Scientist: The target is a flavoprotein from Bacteroidales, or possibly one domain of it: MDGEHKQSNGLYDRLSRYDADEGVVIAYGSMYGNTEQMAEAIAAELSAQGIKNIVMHNVSKSHPSYIIADIFRYKGLIIGSPTYSNQIYPEIESLLSKILVRELKGRYLGYFGSFTWAGAAVKRLAEFAEKSKFELVGDPVEMKQAMTELNYVQSENLARAMSDRLKKDR

The starting design is an 84-residue minibinder: DEEAYERFRRALKEVARRHPGQPEARRAKRLVPRLLLRPRGRGSGNSRSIGFEPEALERHFRRHPEEARLVERFFGRRFLRAFR

Co-folded model of the target and the binder:
Amino acid sequence: MDGEHKQSNGLYDRLSRYDADEGVVIAYGSMYGNTEQMAEAIAAELSAQGIKNIVMHNVSKSHPSYIIADIFRYKGLIIGSPTYSNQIYPEIESLLSKILVRELKGRYLGYFGSFTWAGAAVKRLAEFAEKSKFELVGDPVEMKQAMTELNYVQSENLARAMSDRLKKDR
Amino acid sequence: DEEAYERFRRALKEVARRHPGQPEARRAKRLVPRLLLRPRGRGSGNSRSIGFEPEALERHFRRHPEEARLVERFFGRRFLRAFR
């Protein structure tokens, strides 16, 4: 796998997409547990929808090389971040940069975030979604502070949209 | 192993189908997958995935009887014993 990255960005990205397994990586940053709670709700609904390969990475606890490896292995990617100091969580920003540098293509993307005063995380994730050219699924979820019942419904809807898109490739 | 996963998946879908909109059914549906989120090991970057470990589930429910009652109400008694 490693020795073939550099030949042609478009060709290798298409081949990588065709070889990727059905599954979802949920990569999230968490300070107080709120984004982790939403990540777990998304995983729960993906599992209920019959997605077998669901991998969760807390970006503060997982080494970046393992997160990237799973992102290359699975077709679905859901990224979640709190807002920290009016910015996206630093480890999530670093991950976004690593994804973009590798010019990965052909992934299905969902994202979510939290804020207290301003939704900087979701705004930055929207910019990443545009730059990555991944296919966006569902509506992004934005929660103020803690999860409400509406946020649970929204996270379930995001998970179902991802599941539906993955199933079309079966 | 694969059969246990399919029974689990069907149970989740059945709870959602039988009890649409009930908050307690949603709590039970959300609780069970969290209990199945298992570490993949240190060499996996501390990631978690869905894993089925019947003894761990039984130990958890023994320590948390309120959660056991909630799950029994919507998933049945056999689920508490981790799908024989």
């Amino acid at each position: 796998m490693d020795g073939e990255h550099k030949q042609s960005n478009g060709l290798y990205d298409r081949l990588s997409r065709y070889d990727a397994d059905e599954g979802v990586v949920i990569a999230y940053g968490s300070m107080y547990g709120n984004t982790e709670q939403m990540a777990e709700a998304i995983a729960a609904e993906l599992s209920a929808q019959g997605i077998k390969n669901i991998v969760m990475h807390n970006v503060s606890k997982s080494h970046p090389s393992y997160i990237i490896a799973d992102i290359f292995r699975y077709k679905g990617l859901i990224i979640g971040s709190p807002t920290y100091s009016n910015q996206i969580y630093p480890e999530i920003e670093s991950l976004l940069s690593k994804i973009l540098v590798r010019e990965l293509k052909g992934r299905y993307l969902g994202y979510f975030g939290s804020f207290t005063w301003a939704g900087a995380a979701v705004k930055r994730l929207a910019e990443f979604a545009e730059k990555s050219k991944f296919e966006l699924v569902g509506d992004p979820v934005e929660m103020k502070q803690a999860m409400t019942e509406l946020n649970y419904v929204q996270s379930e809807n995001l998970a179902r949209a991802m599941s539906d898109r993955l199933k079309k490739d079966r | 192993d694969e059969e246990a996963y399919e029974r689990f998946r069907r149970a989740l879908k059945e709870v959602a189908r039988r009890h649409p909109g009930q908050p307690e059914a949603r709590r039970a549906k959300r609780l069970v997958p969290r209990l199945l989120l298992r570490p993949r090991g240190r060499g996996s970057g501390n990631s978690r995935s869905i894993g089925f470990e019947p003894e761990a589930l039984e130990r958890h429910f023994r320590r948390h009887p309120e959660e056991a009652r909630l799950v029994e109400r919507f998933f049945g008694r056999r689920f508490l014993r981790a799908f024989r």

Where does it sit?

Colleague: Its first two helices meet the target around A44, A48 and K52, and at an acidic patch formed by E45, E149 and E156. A binder strand pairs with target M56, beside Y28, E36 and E40, and the preceding loop reaches target H57, K61 and S62. These structures and binding effects may be plausible, but all are computed, not measured.

Scientist: Calling the best design so far the parent, does the L12→M variant bind more tightly than its parent?

Colleague: No, the prediction is less tightly. L12, in the binder's first helix, rests against target A48. With the longer, more flexible methionine, no reliable binding arrangement emerges, so leucine's shape may fit better.

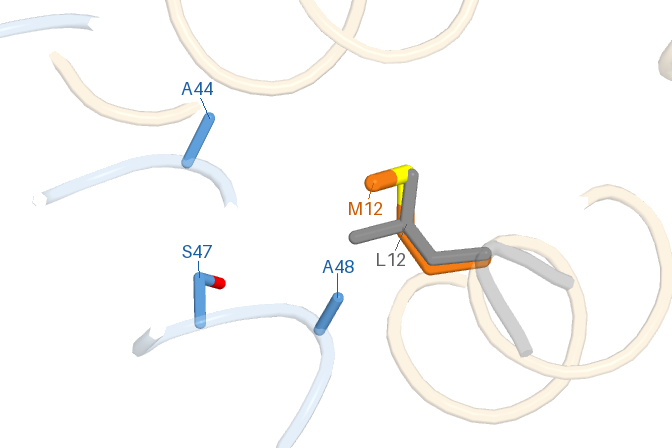
L12→M laid onto the earlier design's pose near target A44, S47 and A48, with the old side chain gray, the new one orange and target residues blue. Only one of the repeated predictions is pictured each time, with dashes for its possible hydrogen bonds; a bond that most other predictions lack is treated as absent in the text.

Scientist: If you tried N46→Q/S47→A in the binder's loop, what would you anticipate?

Colleague: A predicted decline. N46 hydrogen-bonds to the backbone of target K61, and binder S47 lies against target H57. The variant lengthens an amide and removes a hydroxyl, and its placement becomes uncertain. Either mutation could be responsible.

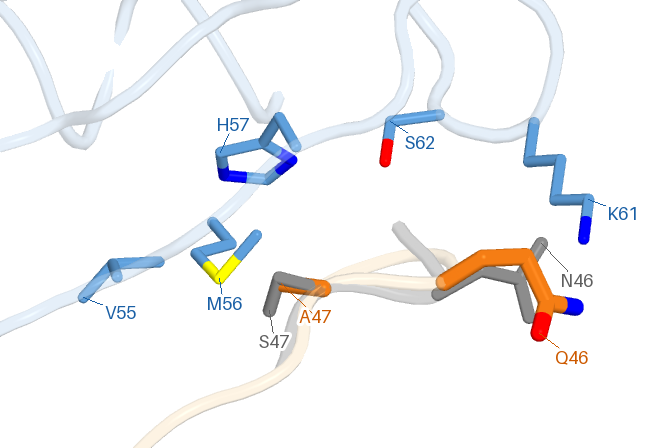
N46→Q/S47→A near target V55, M56, H57, K61 and S62.

Scientist: Briefly: R30→M and binding?

Colleague: No appreciable effect is predicted, so the parent stays. R30, in the second helix, forms salt bridges with target E149 and E156 and leans on Y152. Methionine keeps Y152 and adds target A41, so nonpolar contact may offset the lost charge pairs.

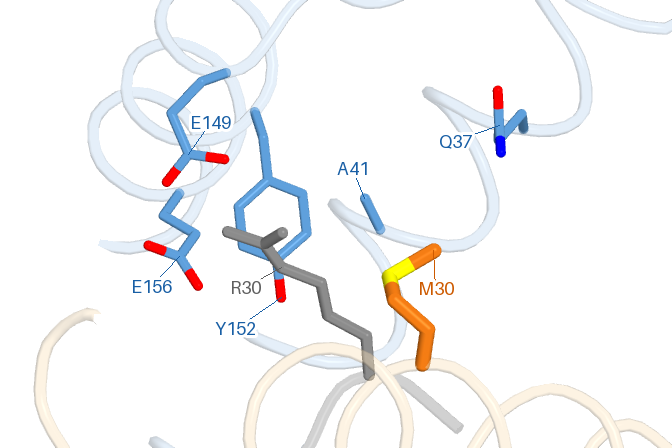
R30→M among target Q37, A41, E149, Y152 and E156.

Scientist: Would the F8→Q variant lose its grip?

Colleague: Yes, its predicted grip loosens, and the model cannot place it reliably. F8 only grazes target S47, which hardly explains the loss. The ring may instead support the binder's first helix in a way polar glutamine cannot.

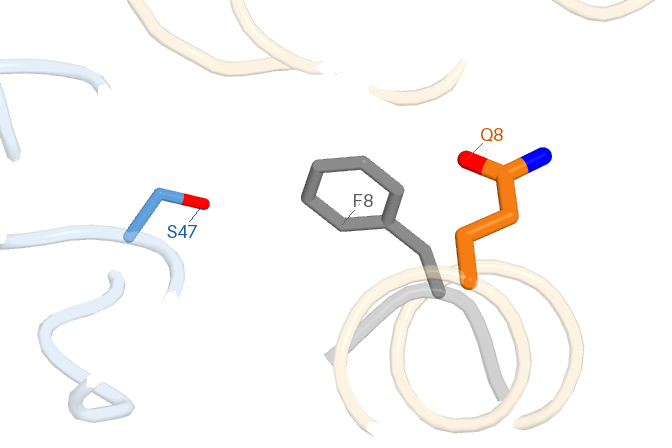
F8→Q beside target S47.

Scientist: Does the binder's S47→F variant hold on more tightly than the parent?

Colleague: No, far less tightly in the model. Serine tucks against target H57, whereas phenylalanine leaves no convincing pose. The loop probably lacks room for a ring.

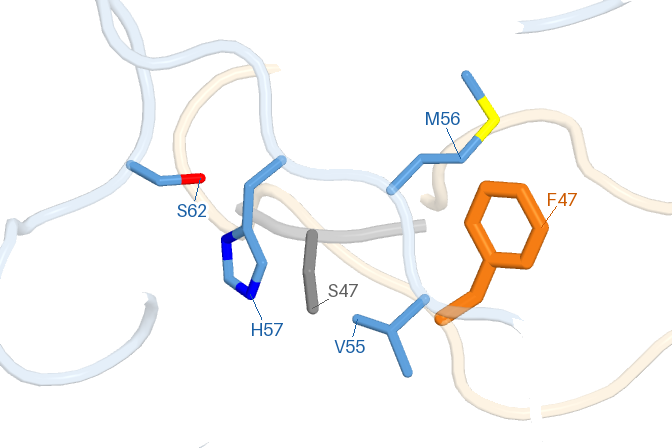
Binder S47→F laid onto the earlier design's pose near target V55, M56, H57 and S62.

Scientist: What would you expect from R48→Y?

Colleague: A large decline in predicted binding. R48, on the binder's second strand, forms salt bridges with target E36 and E40 and a hydrogen bond with Y28. It also lies against M56 and pairs with its backbone. The tyrosine variant has no dependable pose, plausibly because a neutral ring cannot complement the acidic residues.

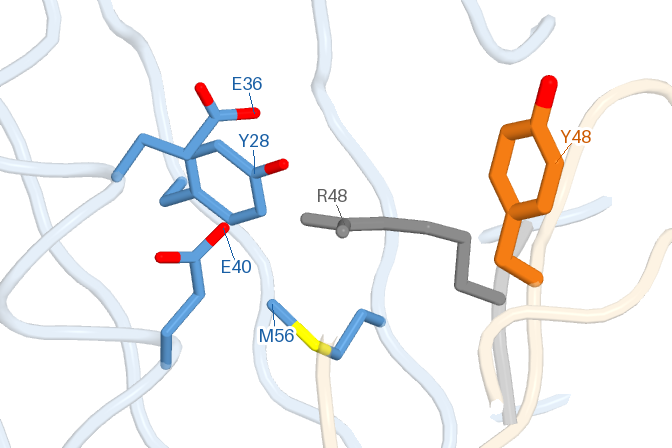
R48→Y near target Y28, E36, E40 and M56.

Scientist: And E6→D/R9→T in the first helix?

Colleague: Computed binding is about the same, and neither is kept. Aspartate preserves E6's salt bridge with target K52, so the shorter acid seems to suffice. R9 rests on target G50, while threonine just brushes S47, A48 and G50.

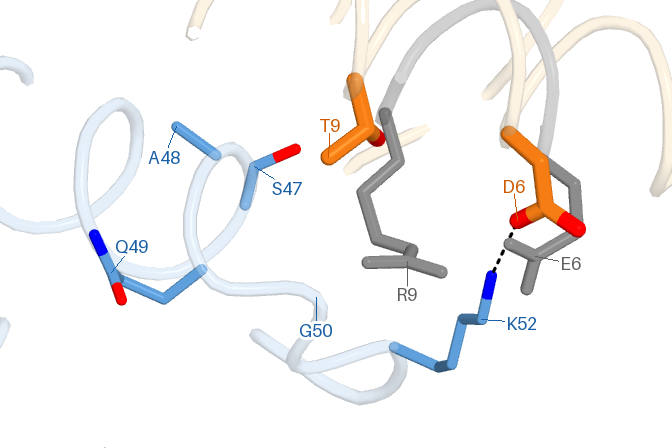
E6→D/R9→T near target S47, A48, Q49, G50 and K52.

Scientist: Would S44→R weaken the hold?

Colleague: No, the predicted hold tightens, and this becomes the parent. The loop serine skims target H57 and Y66, but arginine finds no consistent partner. Elsewhere, binder R40 no longer sits near the like-charged target R73, and L12 loses contact with target A48. Less repulsion might help, but the contacts give no clear explanation.

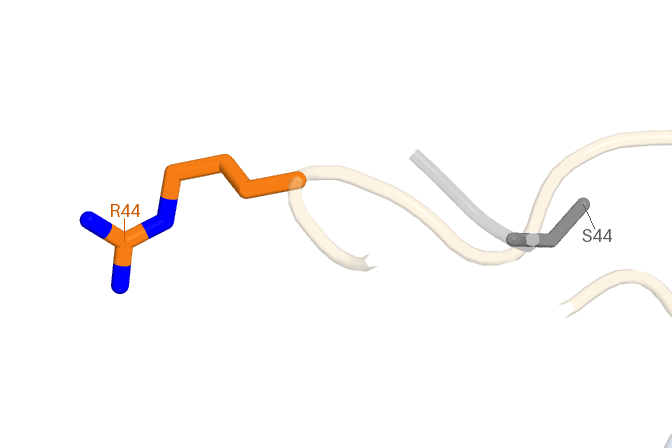
S44→R, with the old binder laid onto the new pose and no target residue close enough to draw.

Scientist: Does P33→V/R48→Y bind more tightly than this new parent?

Colleague: Yes, it is predicted to, and both mutations carry forward. In the second helix, P33 has only a glancing contact with target A48, whereas valine settles on A44. Y48 gives up the salt bridges but hydrogen-bonds to target Y28 and E40 and keeps the M56 contacts. Binder L12 returns to target A48, and binder S49 bonds to the backbone of target I54. Valine is a tempting explanation, given tyrosine's earlier showing, but it is not isolated, and the parent has changed too.

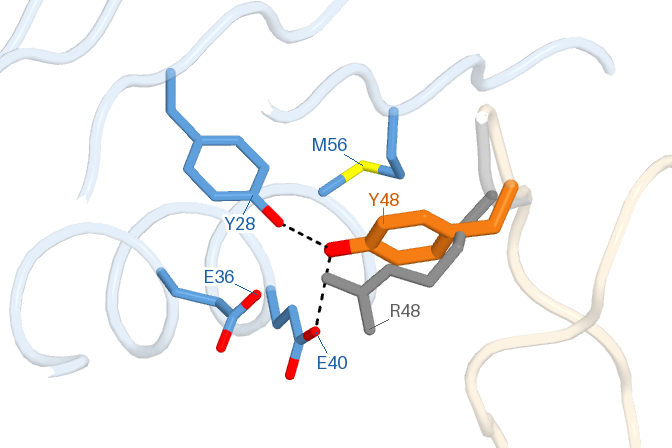
The variant's R48→Y mutation beside target Y28, E36, E40 and M56.

Scientist: If you tried L12→M in this background, what would you anticipate?

Colleague: Again a predicted decline. Methionine makes no lasting contact where leucine meets target A48. Binder R44 gains target Y66, but K29 and R30 lose salt bridges to target E45 and E156, and binder I50 leaves target S47. Leucine may help seat the wider interface.

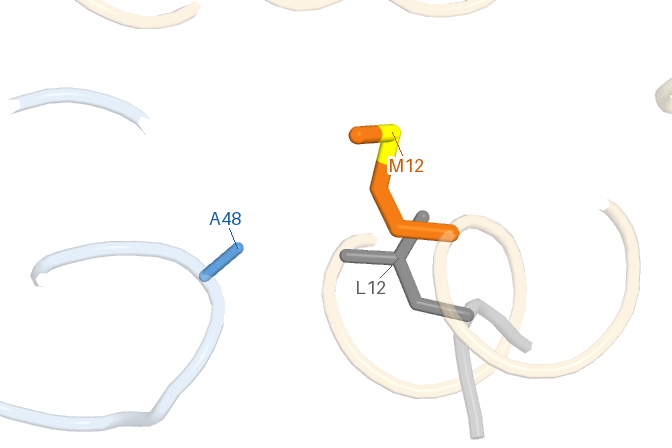
L12→M beside target A48.

Scientist: Briefly: V33→I?

Colleague: Essentially no predicted effect, so valine stays. Isoleucine reaches target A48 as well as A44. Binder Y5 gains a hydrogen bond to target S47, and Y48 rests against target Y28, without evident benefit. Either branched hydrophobe seems to suit these alanines.

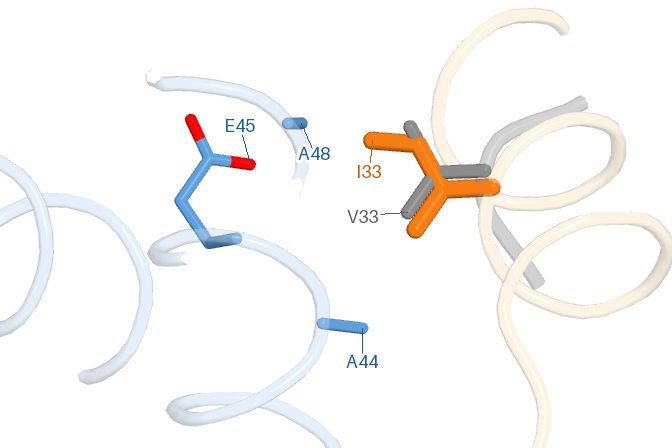
V33→I near target A44, E45 and A48.

Scientist: Would Y5→F cost the binder some grip?

Colleague: No, its modelled grip tightens, making it the parent. Y5, in the first helix, hydrogen-bonds to the backbone of target S47, which phenylalanine merely grazes. Binder Y48 gains contact with target Y28, while R44 approaches the like-charged target R73. The hydroxyl appears dispensable, though these contacts do not really explain the gain.

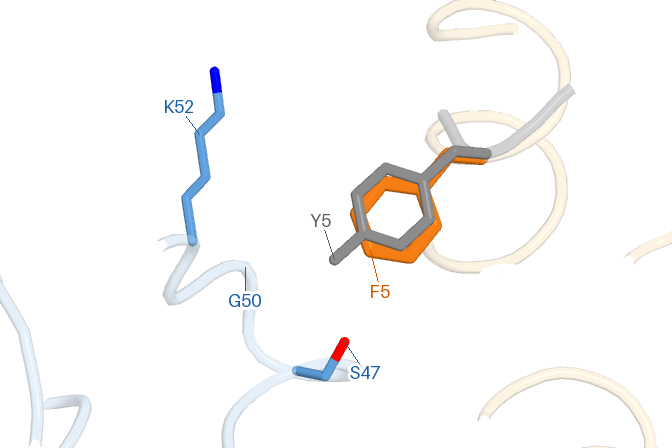
Y5→F near target S47, G50 and K52.

Scientist: Does the reversion Y48→R bind more tightly than the parent?

Colleague: Yes, according to the prediction, and it is kept. Arginine restores the salt bridges to target E36 and E40, retaining the Y28 hydrogen bond and M56 contacts. Binder P39 now meets target E40 and M56, and I50 meets target A44, although R26 loses its bridge to target E149. Positive charge seems to suit this site, which suggests the earlier double mutation gained despite its tyrosine.

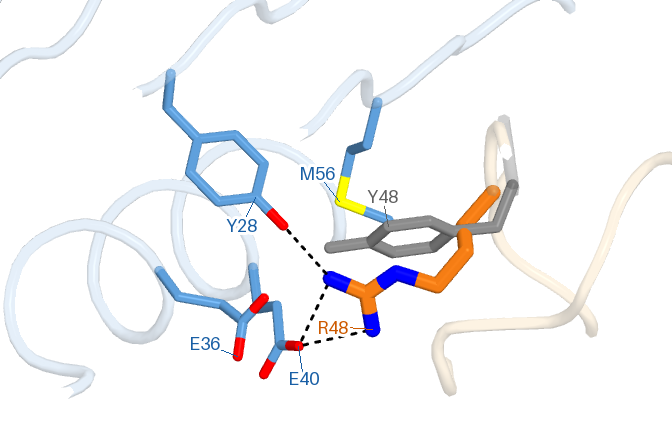
Y48→R among target Y28, E36, E40 and M56.

Scientist: What would you expect of F5→N?

Colleague: A decline in computed binding. Asparagine loses even the ring's light touch on target S47. Binder R9 shifts its hydrogen bond from the backbone of target Q49 to that of S47, moving away from G50 and K167. A large nonpolar ring may help position this helix.

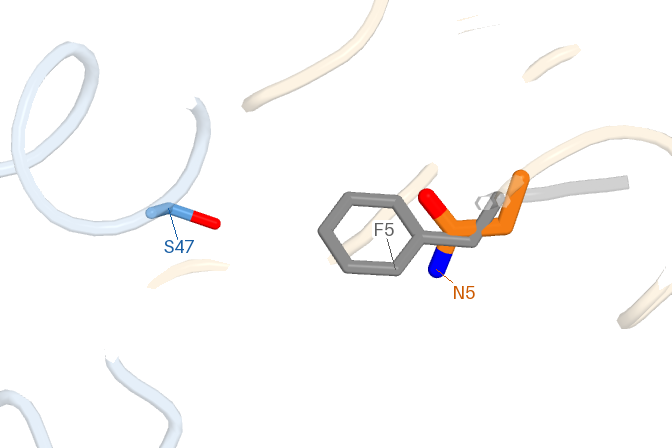
F5→N beside target S47.

Scientist: How about S47→T in the binder, and its effect on binding?

Colleague: It is predicted to impair it badly. Threonine still contacts target H57, but the pose shifts. Binder F5 moves onto target G50 and K52, F8 onto target S47, and R9 loses target Q49 and G50. Together with the phenylalanine result, this suggests that even an extra methyl group is too much here.

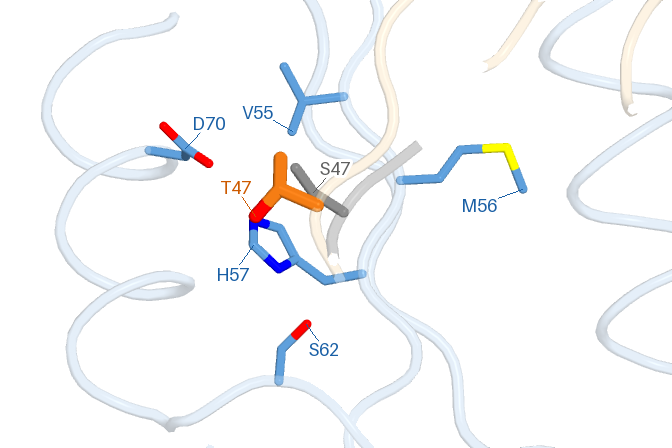
Binder S47→T near target V55, M56, H57, S62 and D70.

Scientist: Would R42→S loosen the grip?

Colleague: No, the predicted grip is about the same, and the parent stays. R42, in the loop, lies on target V55 and forms a salt bridge with D70. Serine holds neither, and binder I50 leaves target A44. However, binder R44 takes over D70, which may compensate.

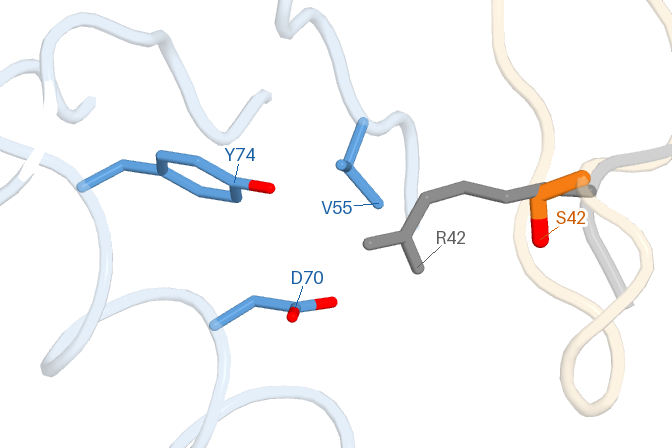
R42→S near target V55, D70 and Y74.

Scientist: Which design comes out best overall?

Colleague: The one carrying Y5→F/P33→V/S44→R, with R48 restored. Its modelled interface is confident, and it is predicted to bind far better than the start: DEEAFERFRRALKEVARRHPGQPEARRAKRLVVRLLLRPRGRGRGNSRSIGFEPEALERHFRRHPEEARLVERFFGRRFLRAFR

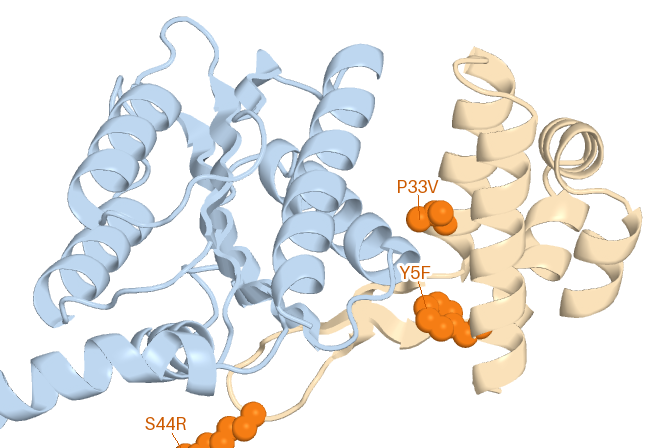
The final complex, with the target pale blue, the binder pale orange and side chains that differ from the start as orange spheres.

Scientist: So what does this target want from a binder?

Colleague: The predictions favor arginine at binder position 48, facing target Y28, E36 and E40, with backbone pairing along the target strand from positions 48 and 49. They favor a small serine at 47 against target H57. Nonpolar side chains cover the target helix around A44 and A48: valine or isoleucine at 33, alongside L37 and I50. In the first helix, F5, F8 and L12 are preferred despite little direct contact in the final model.

The outer salt bridges look more negotiable. Position 30 accepts arginine or methionine, and target D70 can pair with an arginine at 42 or 44, the latter being favored over serine for unclear reasons. The predictions argue against threonine or phenylalanine at 47, tyrosine at 48, methionine at 12, polar amides at 5 or 8, and the paired N46→Q/S47→A change.